Student: The target is septation protein SpoVG: MVESSEIQVARLFRVGKEGSKLKAFVDLSIGDSLIVKGFRVVEGEKGLFVGMPSQPGKDGKWYDAAFPTSKEKRQEISELILSAYQEEA
The starting antibody Fv, numbered sequentially along each chain, is: VH: DVQLQESGPSLVKPSQTLSLTCSVTGDSITRDDWSWIRKFPGNRLEYMGYVFKNGIEIYNPSLKSRISITRDTSKNQYYLDLNSVTTEDTATYYCANINLEYWGQGTLVTVSA VL: DIVLTQSPATLSVTPGNSVSLSCRASQSVDIALHWYQQKSHESPRLLIKYDDYLESGIPSRFRGRGRGTRFRLSINSVETEDFGMYFCQQDSGSFFTFGGGTKLEIK

Here is the predicted structure of the unmutated complex.
Amino acid sequence: MVESSEIQVARLFRVGKEGSKLKAFVDLSIGDSLIVKGFRVVEGEKGLFVGMPSQPGKDGKWYDAAFPTSKEKRQEISELILSAYQEEA
Amino acid sequence: DVQLQESGPSLVKPSQTLSLTCSVTGDSITRDDWSWIRKFPGNRLEYMGYVFKNGIEIYNPSLKSRISITRDTSKNQYYLDLNSVTTEDTATYYCANINLEYWGQGTLVTVSA
Amino acid sequence: DIVLTQSPATLSVTPGNSVSLSCRASQSVDIALHWYQQKSHESPRLLIKYDDYLESGIPSRFRGRGRGTRFRLSINSVETEDFGMYFCQQDSGSFFTFGGGTKLEIK
């Protein structure tokens, strides 16, 4: 079982220009075994939020390639990523 | 301001280990992820490997088990070791952060008998 | 490994004209493609990240476009300071790779 403490930010790449809602791409490590790429930090109307890695389907719509198993786990992952994003460089 | 500087030998004999140091100033190496890149004669660039701040190391499969990247946080330095070099390892070696936003000036290493 | 193929290998242009450089990936990298400039005796310089996000300090005459496997770097009204090597680089796969480069030279 992967504990939440085994999930860490592996890489953060800040992007975005004035007026862009996309602020960064983030990769997470799961223990020492797996890197999950493609999390996004996005500016929404209620502040920053975290987008899950996603892929386009054949219908052109976007589907999560990875997702948390619960609302609580989503919040934990989001807080981890946003804390790393909001740290000074 | 973050600055990187490569140091090490400019000439290495075949079969020996190439060892390079990247000295980082202006910030702690614990705040970023770090990499080595090399440029061959003929202007081909190759990402050699990188180490994440959490200690995970990812290496170019073409270098197999010849490569090691390590850190010394007390000296604010990270290192490249490339074993069993051949003349095909002759290149300019750069250190850089993982996102390639900060680069060293590069150091030419020639592998020759 | 994801192979990036840049074309043409050399592009000759008169200053003031516009050019477009091509980078093709062997499999989709979505938008995870970056562009670098390297002039003689200098380290590479990041120009554009994630297809079309211009790095701070880079002139707006540089523009990226593409998604998936086909990408282009455009330079509108080339200036003399723009001559040099241009490389694409991907960070979508399990390991990062560079294209072979395009040399931009004066015609």

Tutor: All structures and binding changes here are computed predictions, unconfirmed by measurement.

Student: What does the first round, heavy-chain p.Phe52Trp/p.Asn54Tyr/p.Ile56His with light-chain p.Ile31Tyr, do?

Tutor: It gives a poorer predicted binder. In CDR-H2, Trp52 gains a hydrogen bond to the target's Ala10 backbone and His56 one to target Asp32. However, Trp52 leaves target Arg11 and Ile35, Tyr54 loses asparagine's hydrogen bonds to target Gln8 and Ser29, and light-chain Tyr31 leaves target Phe25. The losses apparently outweigh the gains.

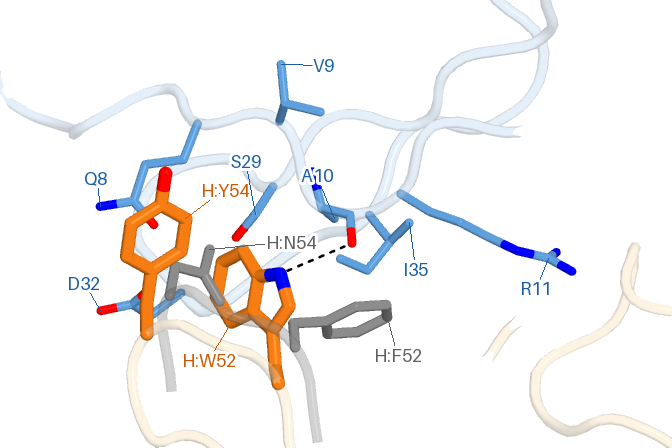
Heavy-chain p.Phe52Trp/p.Asn54Tyr near target Gln8, Ala10 and Ser29, with old side chains gray, new ones orange and target residues blue. These views use one predicted model apiece and draw its polar contacts as dashes; the text follows the consensus of the predictions, so the two can differ.

Student: What about heavy-chain p.Glu101Leu with light-chain p.Tyr50Asn?

Tutor: The variant is far less likely to bind, by the model, and cannot be placed reliably. Both original residues rest against target Phe13, and Tyr50, in CDR-L2, also covers target Val15 and Phe25. A small, polar asparagine probably suits that hydrophobic patch poorly, though either mutation could be responsible.

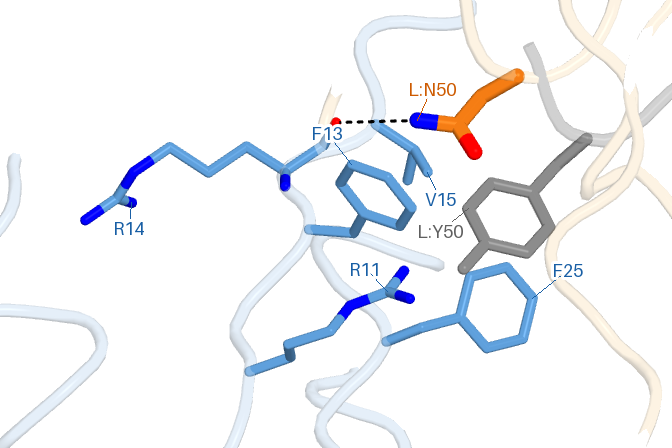
Light-chain p.Tyr50Asn near target Phe13, Val15 and Phe25.

Student: And heavy-chain p.Ile98Val with light-chain p.Asp30Ser/p.Tyr50Asn/p.Asp52Pro?

Tutor: That is predicted to be very harmful, again leaving no dependable structure. Asn50 is the common suspect. But valine also shortens a CDR-H3 side chain lying against target Arg11, and proline could distort CDR-L2. The two original aspartates only graze the target.

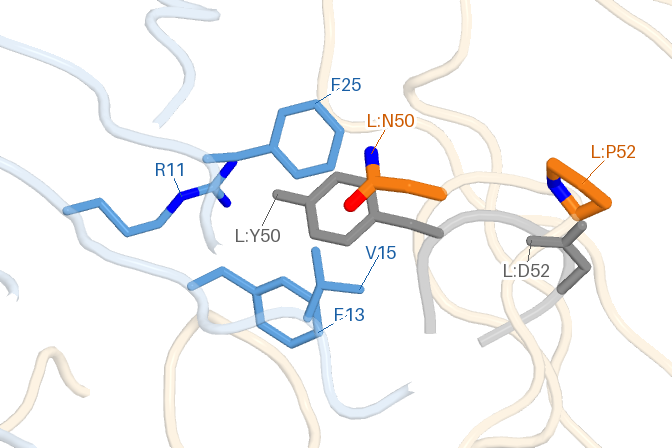
Light-chain p.Tyr50Asn/p.Asp52Pro with target Phe13, Val15 and Phe25.

Student: How does heavy-chain p.Asp32Asn with light-chain p.Asp30Ser/p.Ile31Thr/p.Gly93Tyr fare?

Tutor: It is expected to hurt. In CDR-L1, Thr31 only brushes target Phe25, where isoleucine packs properly, and Ser30 loses a faint contact with target Trp62. Heavy-chain Asn32 and light-chain Tyr93 add no contact. The likeliest cost is weaker hydrophobic packing at position 31.

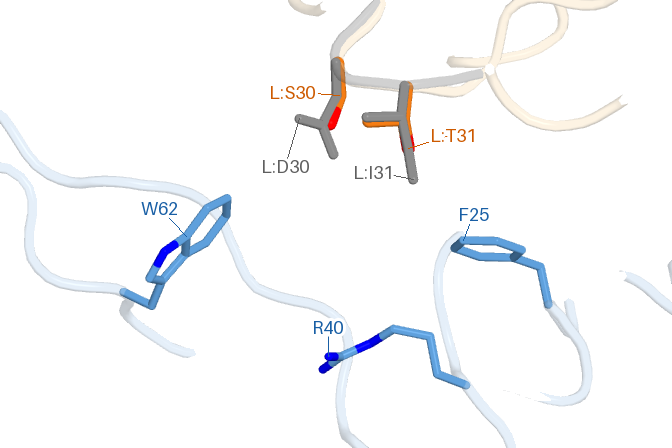
Light-chain p.Asp30Ser/p.Ile31Thr near target Phe25 and Trp62.

Student: What happens with heavy-chain p.Asn99Gln and light-chain p.Tyr50Ser/p.Asp91Phe/p.Gly93Arg?

Tutor: They are predicted to destabilize the complex severely, and its arrangement becomes uncertain. Asn99 in CDR-H3 normally hydrogen-bonds to target Arg11 and the Leu12 backbone, which a longer amide may not manage. Asp91 in CDR-L3 forms a salt bridge with that arginine, impossible for phenylalanine. Tyr50's ring also goes, and Arg93 puts positive charge near target Lys37, so blame cannot be apportioned.

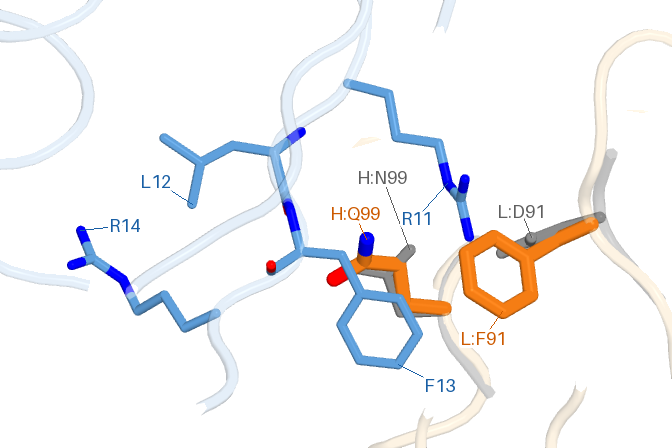
Light-chain p.Asp91Phe and heavy-chain p.Asn99Gln, overlaid on the earlier pose, near target Arg11, Leu12 and Phe13.

Student: What about heavy-chain p.Thr30Ser with light-chain p.Tyr53Phe?

Tutor: The pair is predicted to be harmless, without a gain, so the start remains the best design so far. Heavy-chain position 30 makes no lasting contact either way. Phe53 keeps tyrosine's packing against target Val15, Gly16 and Leu22 and adds Lys17, suggesting the hydroxyl is dispensable.

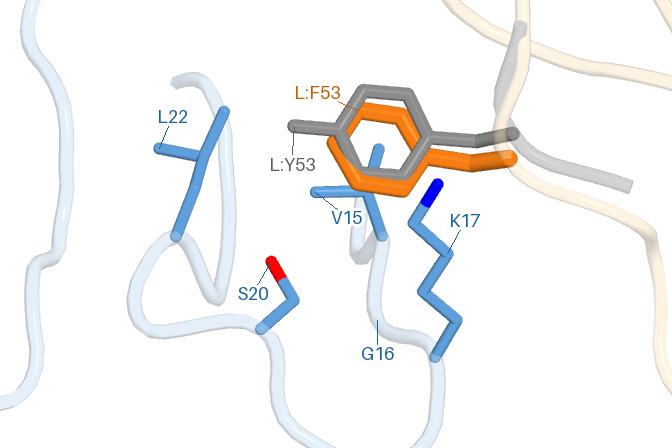
Light-chain p.Tyr53Phe near target Val15, Gly16, Lys17 and Leu22.

Student: And light-chain p.Tyr53Phe/p.Ser92Tyr?

Tutor: It is about as likely to bind as the start, by the model, and is not kept. Phe53 again preserves the ring's contacts. Tyr92 merely skims target Lys37, as serine does, so its bulk seems to go unused.

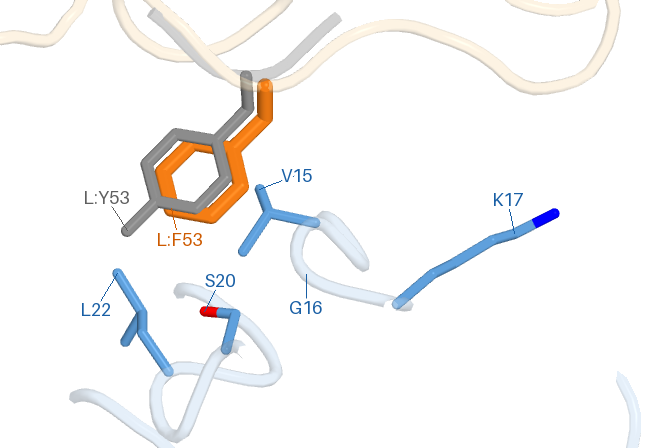
Light-chain p.Tyr53Phe beside target Val15, Gly16 and Leu22.

Student: What comes of heavy-chain p.Asp33Ser/p.Phe52Tyr with light-chain p.Ile31Val/p.Tyr53Phe?

Tutor: This is a better predicted binder, and all four mutations carry forward. In CDR-H1, Ser33 hydrogen-bonds to the backbone of target Ala10, a residue aspartate hardly reaches. Tyr52, Val31 and Phe53 preserve their predecessors' packing, although heavy-chain Asn54 loses its bond to target Gln8. The new hydrogen bond may contribute, but this round does not isolate it.

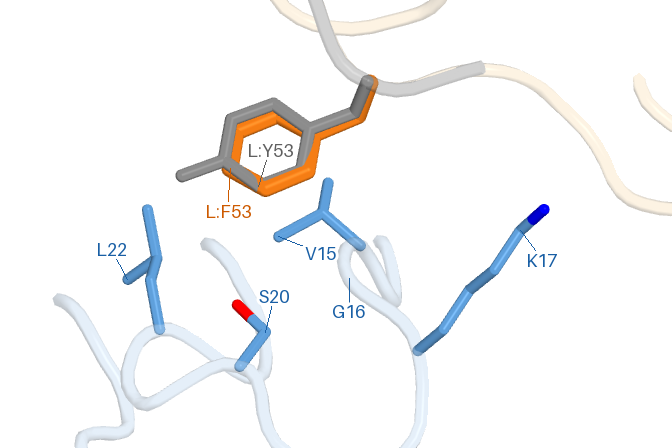
Light-chain p.Tyr53Phe with target Val15, Gly16 and Leu22.

Student: From that design, what does heavy-chain p.Ser33Asp with light-chain p.Tyr50Val do?

Tutor: It is predicted to be roughly neutral and is not adopted. Asp33 gives up the backbone bond, while heavy-chain Asn54 regains target Gln8 and Ile56 reaches target Ile35. Val50 leaves target Phe13 but keeps Val15 and Phe25 and picks up Leu22, which light-chain Phe53 releases. Light-chain Ala32 also meets target Phe25. Set against the asparagine and serine variants, this suggests that position 50 needs hydrophobicity more than a ring.

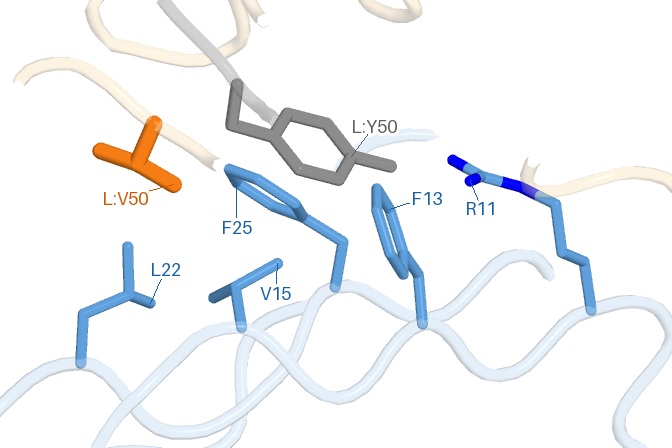
Light-chain p.Tyr50Val among target Phe13, Val15, Leu22 and Phe25.

Student: How about heavy-chain p.Ile56Leu/p.Asn99Ser with light-chain p.Phe53Glu/p.Asp91Glu?

Tutor: That is expected to hurt badly. Ser99 loses the bond to the target's Leu12 backbone, and charged Glu53 retains only target Val15. Glu91 forms salt bridges with target Arg11 and Lys37, but loses its backbone bond to Lys37 and approaches the like charge of target Asp27. Light-chain Phe96 also leaves the arginine. Leu56's added contact with target Ile35 apparently cannot compensate.

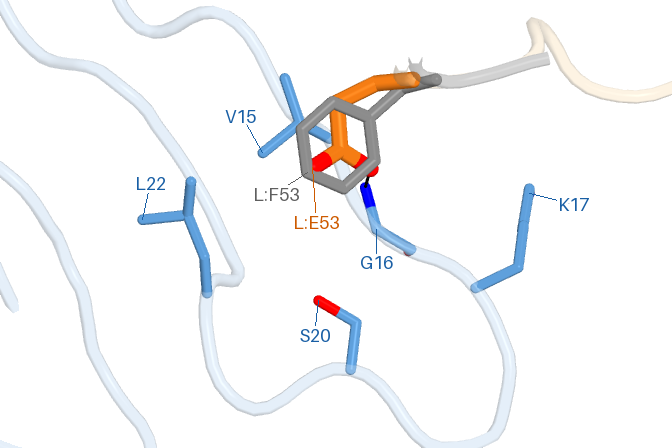
Light-chain p.Phe53Glu near target Val15, Gly16 and Leu22.

Student: And heavy-chain p.Tyr52Trp with light-chain p.Phe53Leu?

Tutor: Binding becomes less likely, by the model. Trp52 keeps tyrosine's partners, target Ala10, Arg11 and Ile35. Leu53 trades target Gly16 and Leu22 for Lys17, and light-chain Val31 slips off target Phe25. A flat ring may cover the target's loop better than leucine, though tryptophan could share the blame.

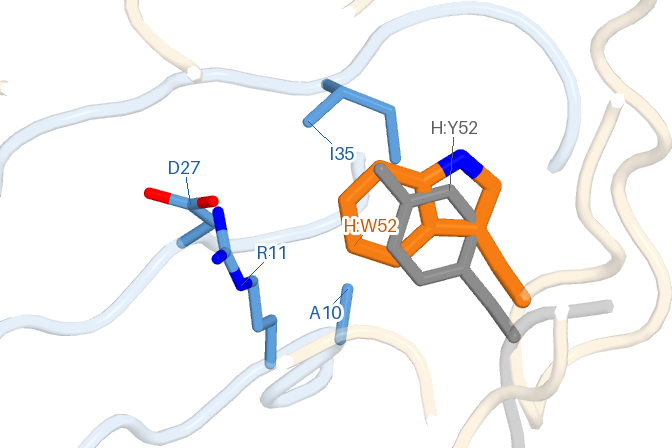
Heavy-chain p.Tyr52Trp near target Ala10, Arg11 and Ile35.

Student: What about heavy-chain p.Ile56Arg with light-chain p.Asp91Glu?

Tutor: The pair is predicted to destabilize the complex. Arg56 replaces packing on target Asp32 with a bond to its backbone. Glu91 again pairs with target Arg11 and Lys37 but loses the backbone bond, while light-chain Val31 and Phe96 lose their packing. Glutamate's extra length may shift its neighbors, offsetting the added salt bridge.

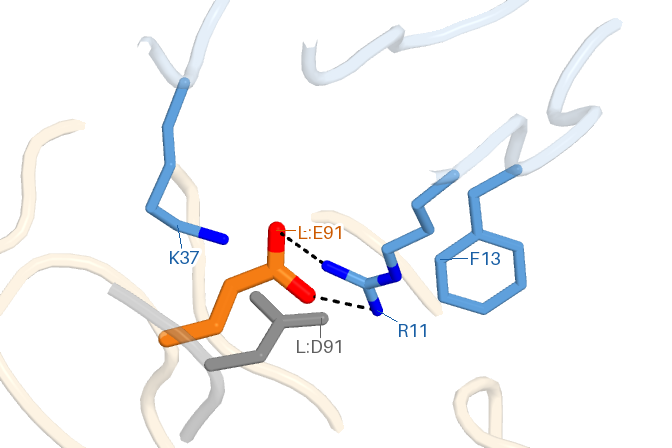
Light-chain p.Asp91Glu with target Arg11 and Lys37.

Student: What does light-chain p.Asp51Ala/p.Phe95His do?

Tutor: It is predicted to be helpful, and both mutations join the best design so far. The contacts do not explain why: neither position, in CDR-L2 or CDR-L3, steadily touches the target before or after, and light-chain Phe96 even loses target Arg11. An indirect effect on loop shape is possible.

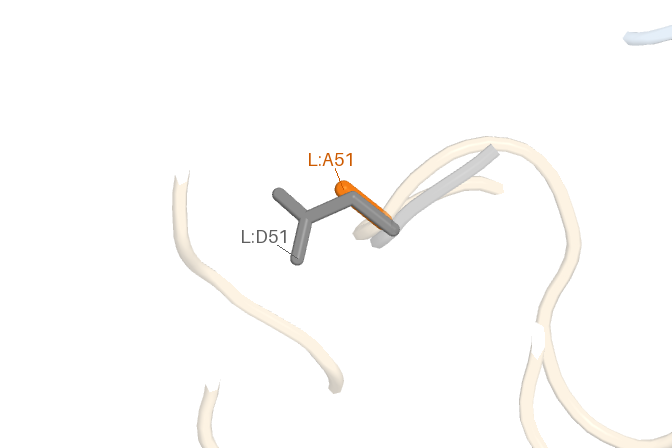
Light-chain p.Asp51Ala, with no target residue close enough to draw.

Student: How do heavy-chain p.Tyr52Met/p.Asn54Leu and light-chain p.Lys49Trp/p.Ser92Glu fare?

Tutor: They make a much poorer predicted binder, with no trustworthy placement. Framework Lys49 normally lies along target Phe13 and Val15 and hydrogen-bonds to the Arg14 backbone, a fit bulky tryptophan may disrupt. Leu54 cannot reproduce asparagine's bond to target Ser29, and Met52 removes the ring against target Ala10 and Ile35. Any of these could matter, while Ser92 has little contact to lose.

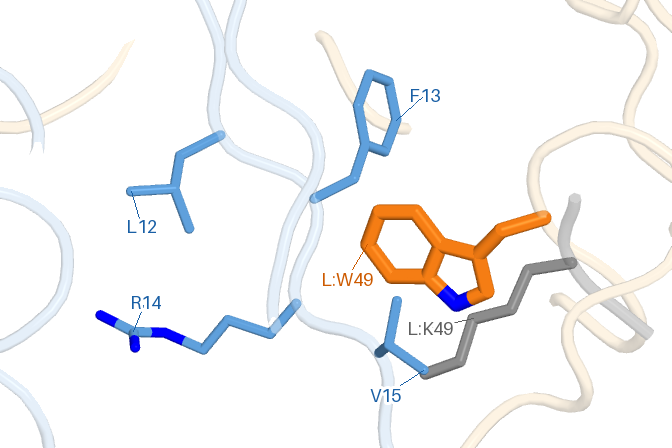
Light-chain p.Lys49Trp near target Phe13, Arg14 and Val15.

Student: And heavy-chain p.Thr30Arg/p.Tyr52Phe with light-chain p.Val31Ile/p.His95Phe?

Tutor: The set is predicted to be harmful. Three mutations restore starting residues, yet the contacts offer no explanation. Phe52 still meets target Ala10 and Ile35, Ile31 still meets target Phe25, and Arg30 and Phe95 make no stable contact.

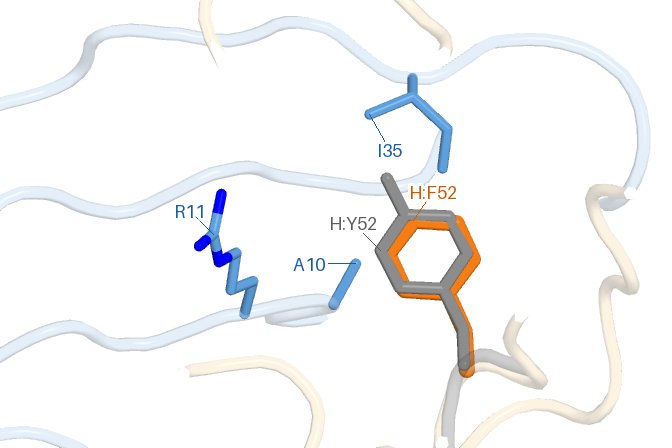
Heavy-chain p.Tyr52Phe near target Ala10, Arg11 and Ile35.

Student: Which design is best overall?

Tutor: The one carrying heavy-chain p.Asp33Ser/p.Phe52Tyr and light-chain p.Ile31Val/p.Asp51Ala/p.Tyr53Phe/p.Phe95His. It is a far better predicted binder than the start, with moderate confidence in its modelled interface.
Its sequence is: VH: DVQLQESGPSLVKPSQTLSLTCSVTGDSITRDSWSWIRKFPGNRLEYMGYVYKNGIEIYNPSLKSRISITRDTSKNQYYLDLNSVTTEDTATYYCANINLEYWGQGTLVTVSA VL: DIVLTQSPATLSVTPGNSVSLSCRASQSVDVALHWYQQKSHESPRLLIKYADFLESGIPSRFRGRGRGTRFRLSINSVETEDFGMYFCQQDSGSHFTFGGGTKLEIK

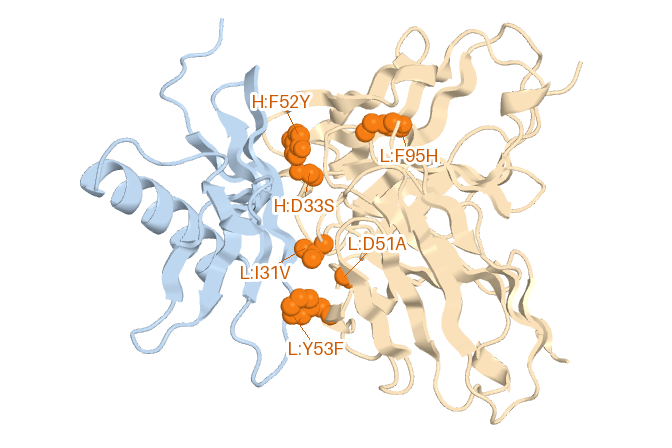
The whole final complex, with the target pale blue, the binder pale orange and side chains differing from the start as orange spheres.

Student: So what does this target want from a binder?

Tutor: The predictions favor hydrophobic cover over target Phe13, Val15, Leu22 and Phe25. On the light chain, that means valine or isoleucine at 31, tyrosine or perhaps valine at 50, and an aromatic ring at 53, with Lys49 bonding to the target's backbone.

Around target Arg11, they favor short polar partners, light-chain Asp91 and heavy-chain Asn99, with heavy-chain Ile98 packed alongside. Toward target Ala10, Ser29 and Ile35, the preferred heavy-chain set is Ser33, Tyr52 and Asn54.

They argue against polar replacements on the hydrophobic patch, tryptophan at heavy-chain 52, and lengthening light-chain Asp91. Since mutations always come in groups here, each single-position preference remains an inference.